Q: How does this starting nanobody sit on its target, an N-acetyltransferase from Ignavibacteria?

Target: MNDEVKHSKEKQLFFIDIGNQRAELKYFMETENVMNVMNTYVPDSLRGKGIAGKLVEECLHYAKENSCRIIPSCSYVYSYIKKHPEFEAMLLNE

Nanobody: QVQLQESGGGLVQAGGSLRLSCAASGSIDDGFVTGWYRQAPGKQREFVAISFGEYKIYAGSVKGRFTISRDNAKNTVYLQMNSLEPEDTAVYYCNVGEDSDSYWGQGTQVTVSA

Modelled complex:
């Protein structure tokens, strides 16, 4: 079972495949330095295993390494950032 | 499932104002992120304004001129556009999203003439 987060830049997608199921985080690059995180999906059968958190964390580390700011168009991502102060500076502000 | 219908677009002279409305067919509540995007011919769609609770952000080109708001009783999101410029000409799209799903309207045309 491979539970590592994978990243497709072409599809603007982070994902984890477990068996025949996929959990994913979709984003859209508004500019080269602004990442708009559009949604986070985890199949019901995979919930409660910390998978959404793994997806968001990998996305935020990638964004940080690339000096990107985040638009949290997904409430899960916004909540995650607010719970993890080390990422809060990454929110695109006014 | 939520269906969105934008209205309020049209032709306006530079310096003018328009108010866009986005009516939702299903209930939207405080758990939804609301937003406006726009697409000019031959260009990629870009964000205009995003709102979730206390968090609001505007594209730099519209900050200070545009205001996003919502009326929960009417299930409607608004974009007040003031001091319009020809560069604001585009189709404007409403977007409403929750964790796993994102919903888009069909768009309303805004044309700003010099």
């Amino acid at each position: 079972m491979n539970d590592e987060v994978k990243h497709s830049k072409e599809k603007q997608l982070f994902f984890i495949d477990i068996g025949n199921q996929r959990a994913e985080l979709k984003y859209f690059m508004e500019t080269e330095n602004v990442m708009n995180v559009m949604n986070t999906y985890v199949p019901d059968s995979l919930r409660g295993k910390g998978i959404a958190g793994k997806l968001v964390e990998e996305c935020l580390h990638y964004a940080k390494e690339n000096s990107c700011r985040i638009i949290p168009s997904c409430s899960y991502v916004y909540s995650y950032i607010k719970k993890h102060p080390e990422f809060e500076a990454m929110l695109l502000n006014e | 499932q939520v269906q969105l219908q934008e209205s309020g677009g049209g032709l306006v002279q530079a310096g003018g104002s328009l108010r866009l409305s986005c009516a939702a067919s299903g209930s939207i509540d405080d758990g939804f992120v609301t937003g406006w995007y726009r697409q000019a011919p031959g260009k990629q769609r870009e964000f205009v304004a995003i709102s979730f609770g206390e968090y609001k952000i505007y594209a730099g080109s519209v900050k200070g001129r545009f205001t996003i708001s919502r009326d929960n009783a009417k299930n409607t999101v608004y974009l007040q556009m003031n001091s319009l410029e020809p560069e604001d000409t585009a189709v404007y799209y409403c977007n409403v999203g929750e964790d796993s799903d994102s919903y888009w309207g069909q768009g309303t045309q805004v044309t700003v003439s010099a």

A: With each chain numbered sequentially, the binder's Val33 in CDR1 rests on target Ser73 and Cys74. CDR2 covers target Ile71, Pro72, Ser75, Tyr78 and the tail from Leu92 to Glu94. CDR3 reaches target Thr40, Tyr41 and Cys74 through Tyr76, and the framework adds further contacts. All structures and binding effects here come from computer models, not measurements.

Q: What happens with the binder mutations G53E and S100Q?

A: Gly53 has no steady partner, and Ser100 lies against target Tyr41. The pair ranks better and becomes the incumbent, the design that further mutations build on. Gln100 keeps that contact and hydrogen-bonds to target Asn39 and Val42, while Glu53 grazes target Tyr78. Glutamine's longer reach may help, though neither mutation is tested alone.

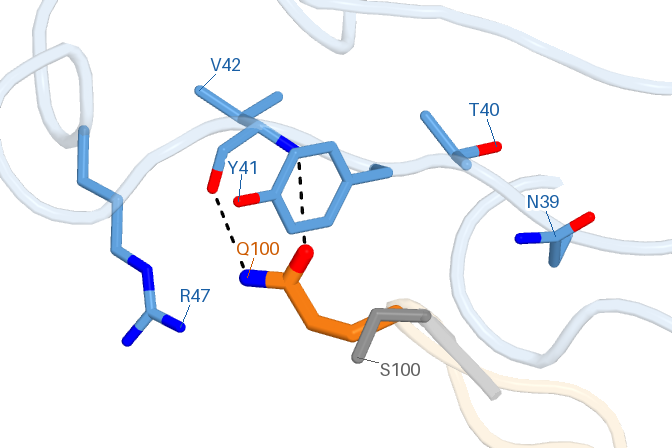
S100Q, with the old side chain gray, the new one orange, and target residues including Asn39, Tyr41 and Val42 blue. Throughout, dashed lines are the polar contacts of just the one model drawn; the text counts only contacts that most of the models share.

Q: What about V33S, I57T, E98Q and D99G?

A: Val33 covers target Ser73 through Ser75, Ile57 meets target Leu92 and Asn93, and Glu98 is peripheral. Asp99 bonds through its backbone to target Thr40 and Ser75. This step ranks far worse, and no reliable binding arrangement emerges. Lost packing or a looser CDR3 could be responsible.

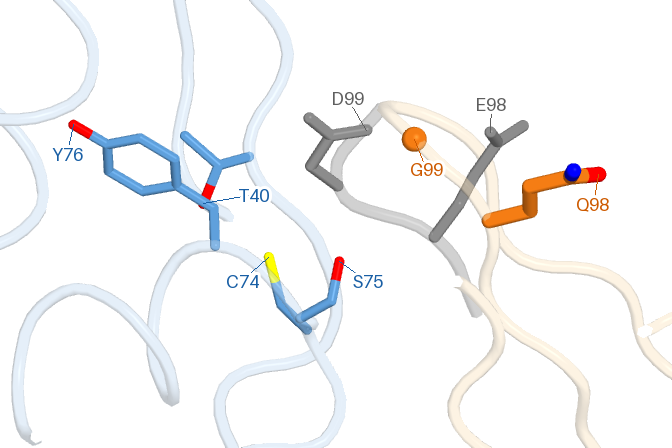
D99G and E98Q, overlaid on the earlier pose, near target Thr40, Ser75 and Tyr76.

Q: And G31D with F52I?

A: Gly31 brushes target Ser75, while Phe52 leans on target Ser75 and Tyr78. The score is about level, so the incumbent stays. Ile52 keeps both partners, suggesting that an aromatic ring is dispensable here, and Asp31 remains marginal.

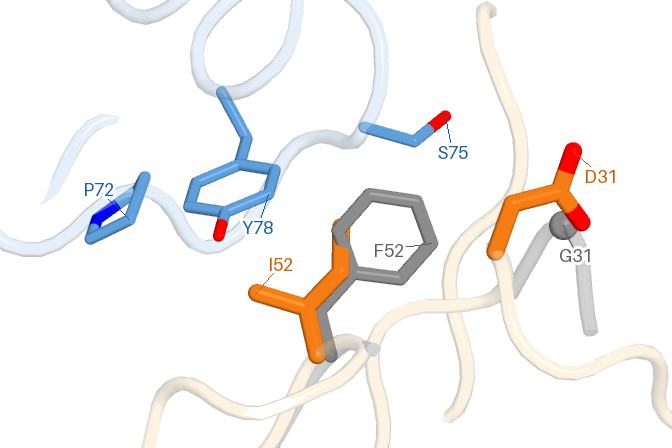
F52I and G31D beside target Pro72, Ser75 and Tyr78.

Q: How do E53L and D99R fare?

A: Glu53 only skims target Tyr78, whereas Asp99 engages target Thr40, Ser75 and Tyr76. The pair is predicted to be harmless but is not kept. Arg99 retains only the bond to target Ser75 and brings its positive charge near target Arg47. The contacts do not explain why this is tolerated.

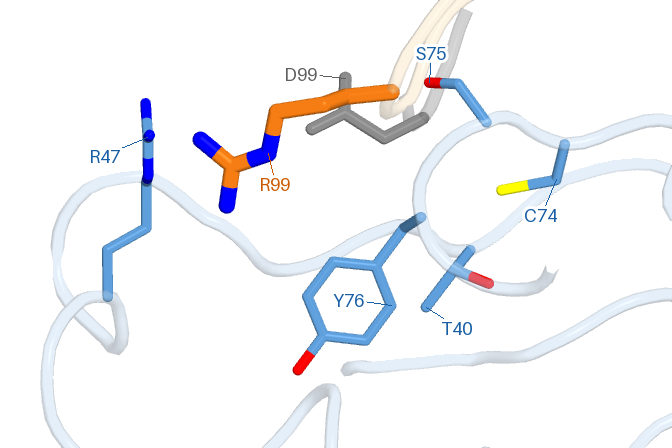
D99R near target Thr40, Arg47 and Ser75.

Q: What comes of V33G, E54D, I57V and Q100S?

A: Val33 sits on the target's Ser73 loop and Ile57 on its tail. Glu54 bonds to target Tyr78, and Gln100 to target Asn39 and Val42. The variant underperforms badly in silico and cannot be placed with confidence. Every side chain shrinks, probably thinning several parts of the interface together.

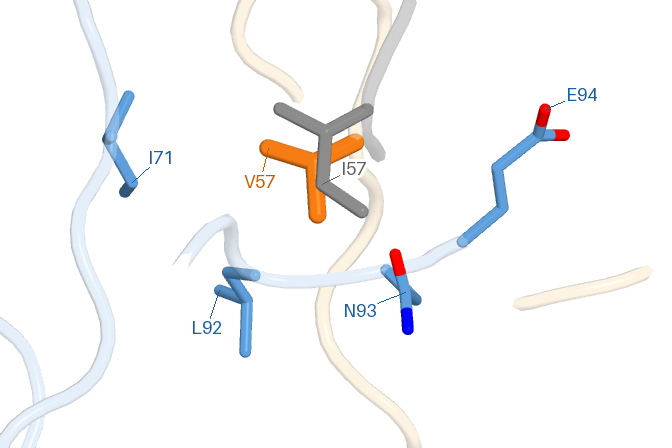
I57V by target Ile71, Leu92 and Asn93.

Q: What do E53S and Y55W do?

A: Glu53 is at the edge of target Tyr78. Tyr55 lies on target Pro72 and Tyr78 and bonds to the backbone of target Leu92. The result is inferior by the score. Trp55 keeps the packing without the bond, Ser53 loses contact, and binder Glu54 releases target Tyr78. The larger ring may fit awkwardly.

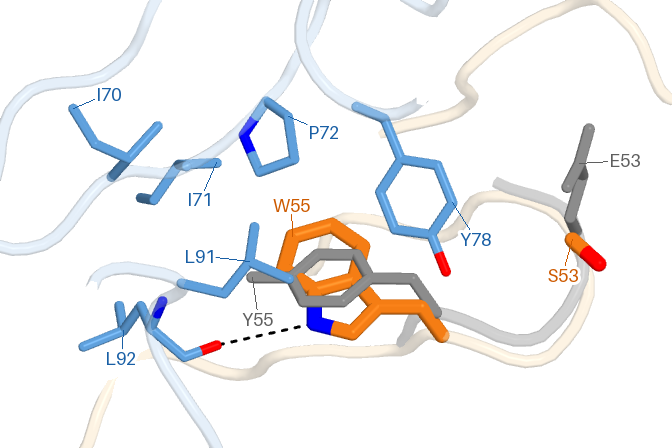
Y55W and E53S with target Pro72, Tyr78 and Leu92.

Q: How about F52R and S102T?

A: Phe52 rests against target Ser75 and Tyr78, and Ser102 lightly meets target Met38 and Asn39. This combination ranks far worse. Yet Arg52 gains a hydrogen bond to target Ser79, and Thr102 bonds to target Met38 and Asn39. The contacts offer no clear cause, although partly burying arginine's charge could be costly.

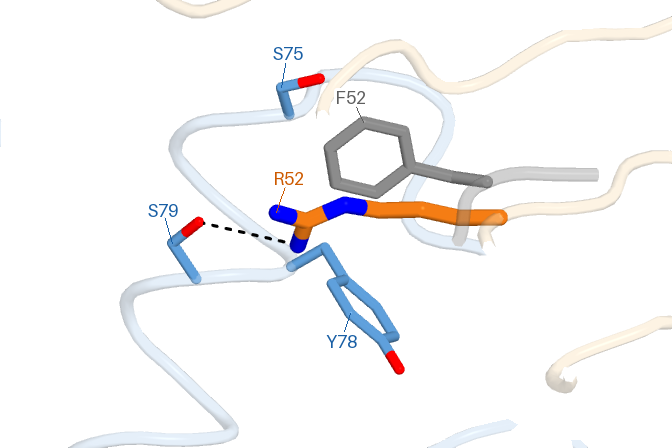
F52R beside target Ser75, Tyr78 and Ser79.

Q: And G97P with D99L?

A: Gly97 just reaches target Ser73, and Asp99 links target Thr40 with Ser75 and Tyr76. The step is predicted to be very harmful. Leu99 has no steady contact, and binder Gln100 loses target Tyr41 and Val42. Proline restricts the backbone, so it may be reshaping CDR3.

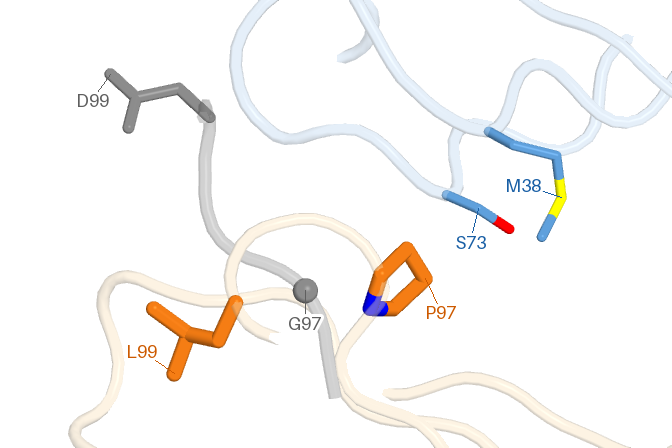
D99L and G97P near target Met38 and Ser73, with the old binder overlaid on the new pose.

Q: What follows from E98W and D99G?

A: Glu98 grazes target Asn39, Cys74 and Ser75, while Asp99 pairs with the backbone of target Thr40. The variant ranks worse. Trp98 finds no lasting partner, and Gly99 keeps only a faint touch on target Ser75. Glycine's flexibility may loosen the loop.

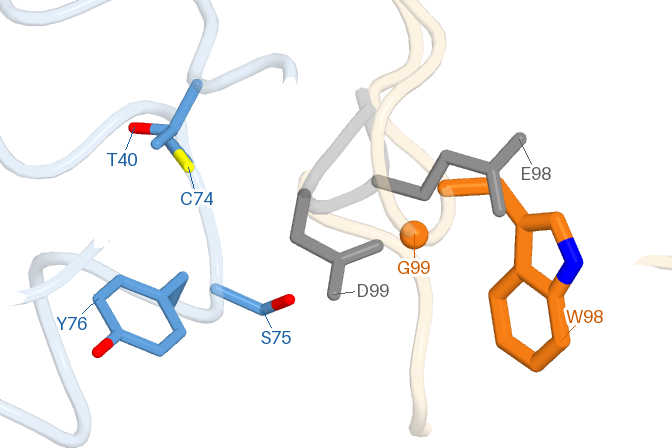
D99G and E98W near target Thr40, Cys74 and Ser75.

Q: What if D99L comes with G31I?

A: Gly31 skims target Ser75, and Asp99 contacts target Thr40, Ser75 and Tyr76. This underperforms in silico. Ile31 adds little, and Leu99 keeps target Ser75 and Tyr76 but loses Thr40. Arg99 loses that bond without an overall penalty, so exposed hydrophobic side chains may be the better explanation.

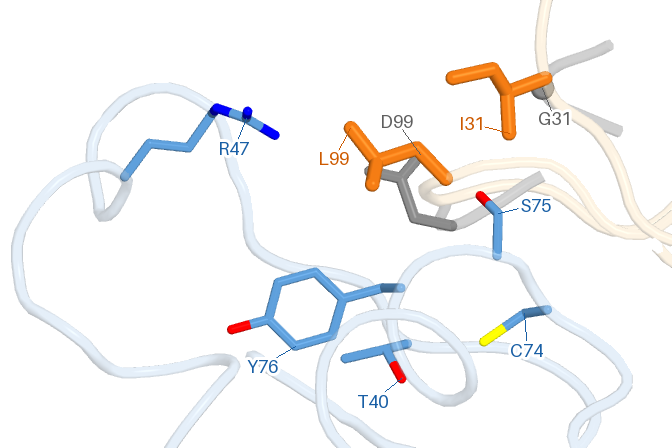
D99L and G31I with target Thr40, Ser75 and Tyr76.

Q: How does V33S do alongside N95G?

A: Val33 lies across target Ser73 through Ser75, and Asn95 scarcely reaches target Met38. The pair is far inferior by the score, with no dependable pose. Serine may give up useful nonpolar packing, and glycine could unsettle the base of CDR3.

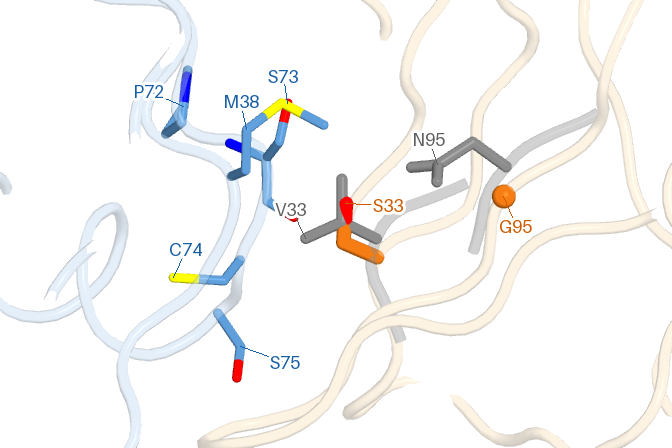
V33S and N95G near target Met38 and Ser73 through Ser75.

Q: What about Y55I and N95L?

A: Tyr55 bridges target Pro72, Tyr78 and Leu92, while Asn95 brushes target Met38. The design ranks far worse, and its placement is uncertain. Isoleucine branches close to the backbone and may suit this site poorly, or Asn95 may matter to the nanobody's own shape.

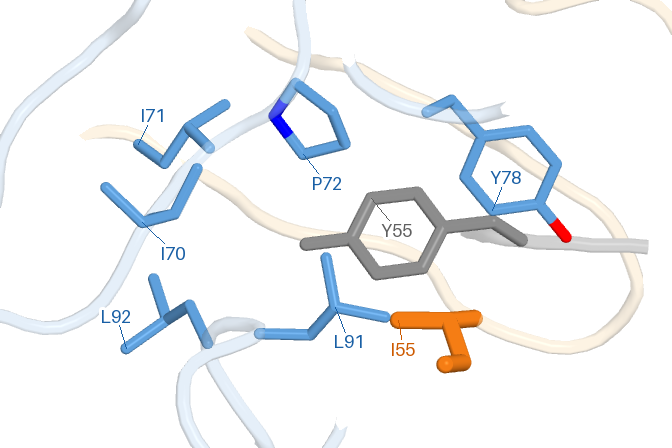
Y55I among target Pro72, Tyr78 and Leu92.

Q: And V33F, N95G, D99T and S102E together?

A: Val33 covers the target's Ser73 loop, Asp99 bonds to target Thr40 and Ser75, and Asn95 and Ser102 graze target Met38. The set is predicted to be strongly harmful. Phe33 nevertheless extends to target Pro72 and Tyr78, and Thr99 still bonds to both partners. Gly95 loses contact and Glu102 stays marginal. These contacts leave the drop unexplained.

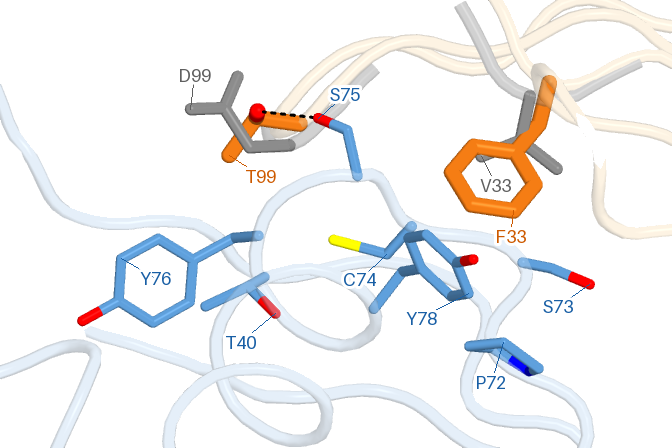
V33F and D99T with target Thr40, Pro72, Ser75 and Tyr78.

Q: Where do Y55L and D99S land?

A: Tyr55 touches target Pro72, Tyr78 and Leu92, and Asp99 touches target Thr40, Ser75 and Tyr76. They roughly tie with the incumbent, which stays. Leu55 preserves the packing without the bond to target Leu92, and Ser99 preserves the backbone pairing with target Thr40. At binder position 55, fit may matter more than the hydroxyl.

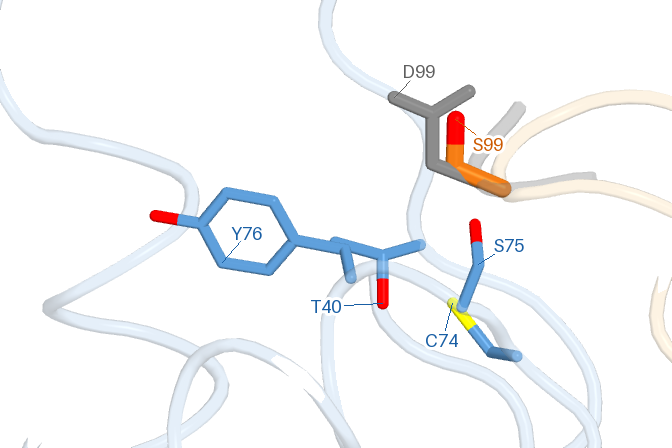
D99S beside target Thr40, Ser75 and Tyr76.

Q: What is the effect of F52S and G97N?

A: Phe52 presses on target Ser75 and Tyr78, while Gly97 hardly meets target Ser73. The pair outperforms the incumbent in silico and replaces it. Ser52 has no steady contact, but Asn97 bonds to the backbones of target Met38 and Ser73, and CDR2 gains contacts with target Pro72. These gains plausibly outweigh the lost packing and the hydrogen bonds given up elsewhere.

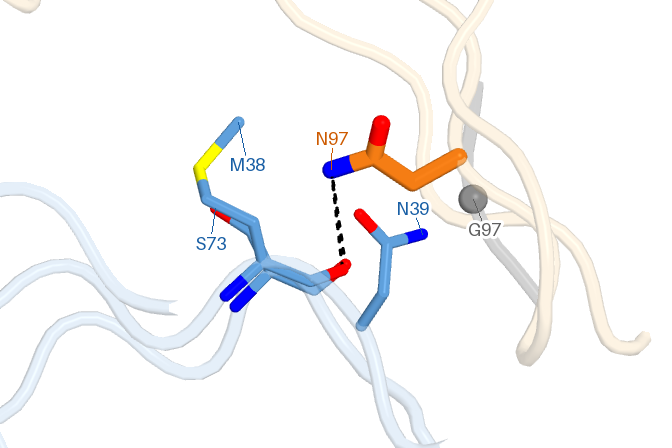
G97N with target Met38, Asn39 and Ser73.

Q: How do V33I and K56R compare with that?

A: Val33 spans target Ser73 through Ser75, and Lys56 has no stable partner. The ranking hardly moves, and neither is carried forward. Ile33 still covers target Ser73 and Cys74, while Arg56 stays uninvolved. A similar branched hydrophobic residue seems acceptable at binder position 33.

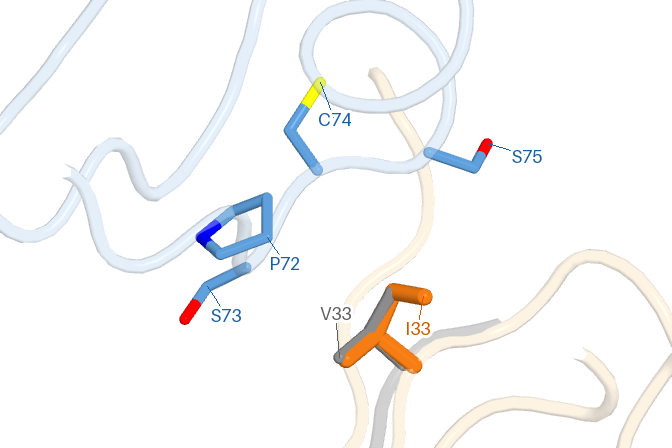
V33I against target Ser73, Cys74 and Ser75.

Q: What happens with G31R, I57S, Y58E and N95I?

A: Gly31 now bonds through its backbone to target Ser75, and Ile57 rests on target Pro72 and Leu92. Tyr58 skims the target's tail, and Asn95 its Met38. This step underperforms by a wide margin in silico. Arg31 loses the bond, Ser57 trades packing for a bond to the backbone of target Leu92, Glu58 disengages, and Ile95 stays peripheral. No single cause can be separated out.

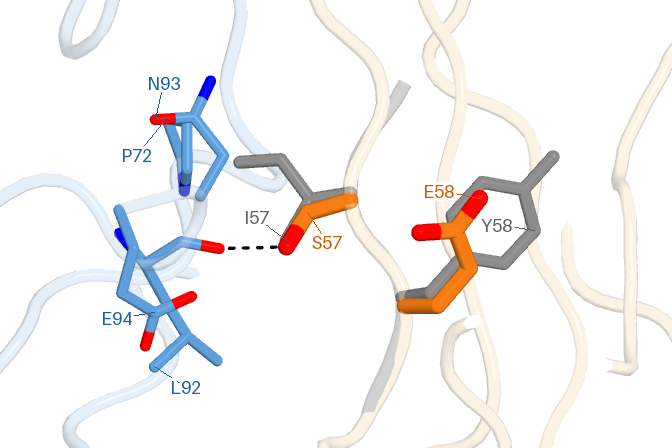
I57S and Y58E near target Pro72, Leu92 and Asn93.

Q: And S52I, I57T, N97E and S102N?

A: Ser52 lacks a steady contact, and Ile57 lies on target Pro72 and Leu92. Asn97 bonds to target Met38 and Ser73, and Ser102 to target Asn39. The variant is superior by the score and becomes the incumbent. Ile52 restores packing on target Ser75 and Tyr78, and Thr57 bonds to the backbones of target Leu92 and Asn93. Glu97 lies on target Cys74 and bonds to Ser75, while Asn102 bonds to the backbone of target Met38. Target Ser75 sits at a helix start, where free backbone NH groups often suit a carboxylate. That may contribute, but the credit belongs to the whole set.

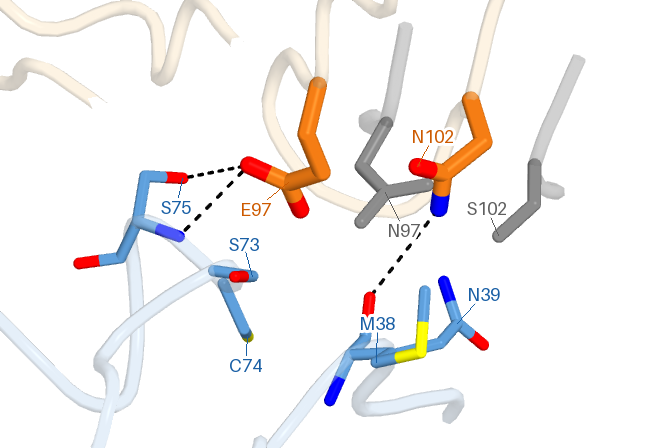
N97E and S102N with target Met38, Cys74 and Ser75.

Q: Which design is best overall?

A: This incumbent, which ranks far better than the start and has a confidently predicted interface. Its net mutations are F52I, G53E, I57T, G97E, S100Q and S102N.

Sequence: QVQLQESGGGLVQAGGSLRLSCAASGSIDDGFVTGWYRQAPGKQREFVAISIEEYKTYAGSVKGRFTISRDNAKNTVYLQMNSLEPEDTAVYYCNVEEDQDNYWGQGTQVTVSA

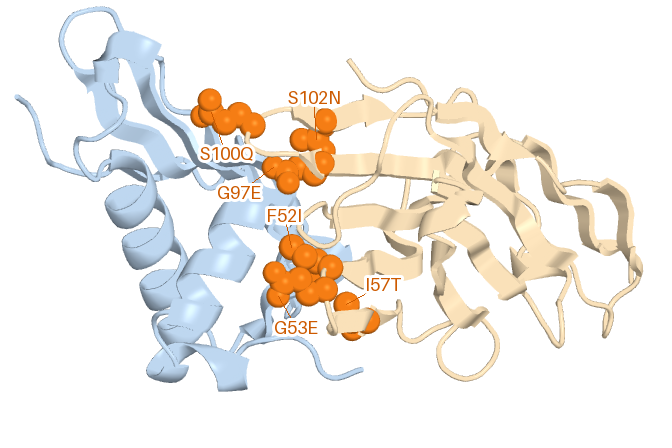
The whole final complex, with the target pale blue, the binder pale orange and side chains that differ from the start as orange spheres.

Q: What does this target want from a binder?

A: The predictions favor nonpolar packing on the target surface from Ile71 to Tyr78, bordered by hydrogen bonds to exposed backbone. On the binder, that means valine or isoleucine at 33, isoleucine at 50, and tyrosine or leucine at 55. Isoleucine or phenylalanine packs at 52, though serine is accepted there alongside Asn97. Framework Tyr37, Phe47, Lys63 and Trp104 also contact the target, but no alternatives are tested.

For the polar border, they favor binder Thr57 against the target's tail, glutamate or asparagine at 97, Gln100 reaching target Val42, and Asn102 beside target Met38. Binder Asp99 ends in a salt bridge with target Arg47, although serine and arginine are tolerated in an earlier design.

Because mutations come in groups, the warnings are tentative. The predictions disfavor binders with glycine, serine or phenylalanine at 33, arginine at 52, tryptophan or isoleucine at 55, proline at 97, or glycine or leucine at 99. They also favor keeping binder Asn95: it makes little contact, yet every variant that replaces it ranks far worse.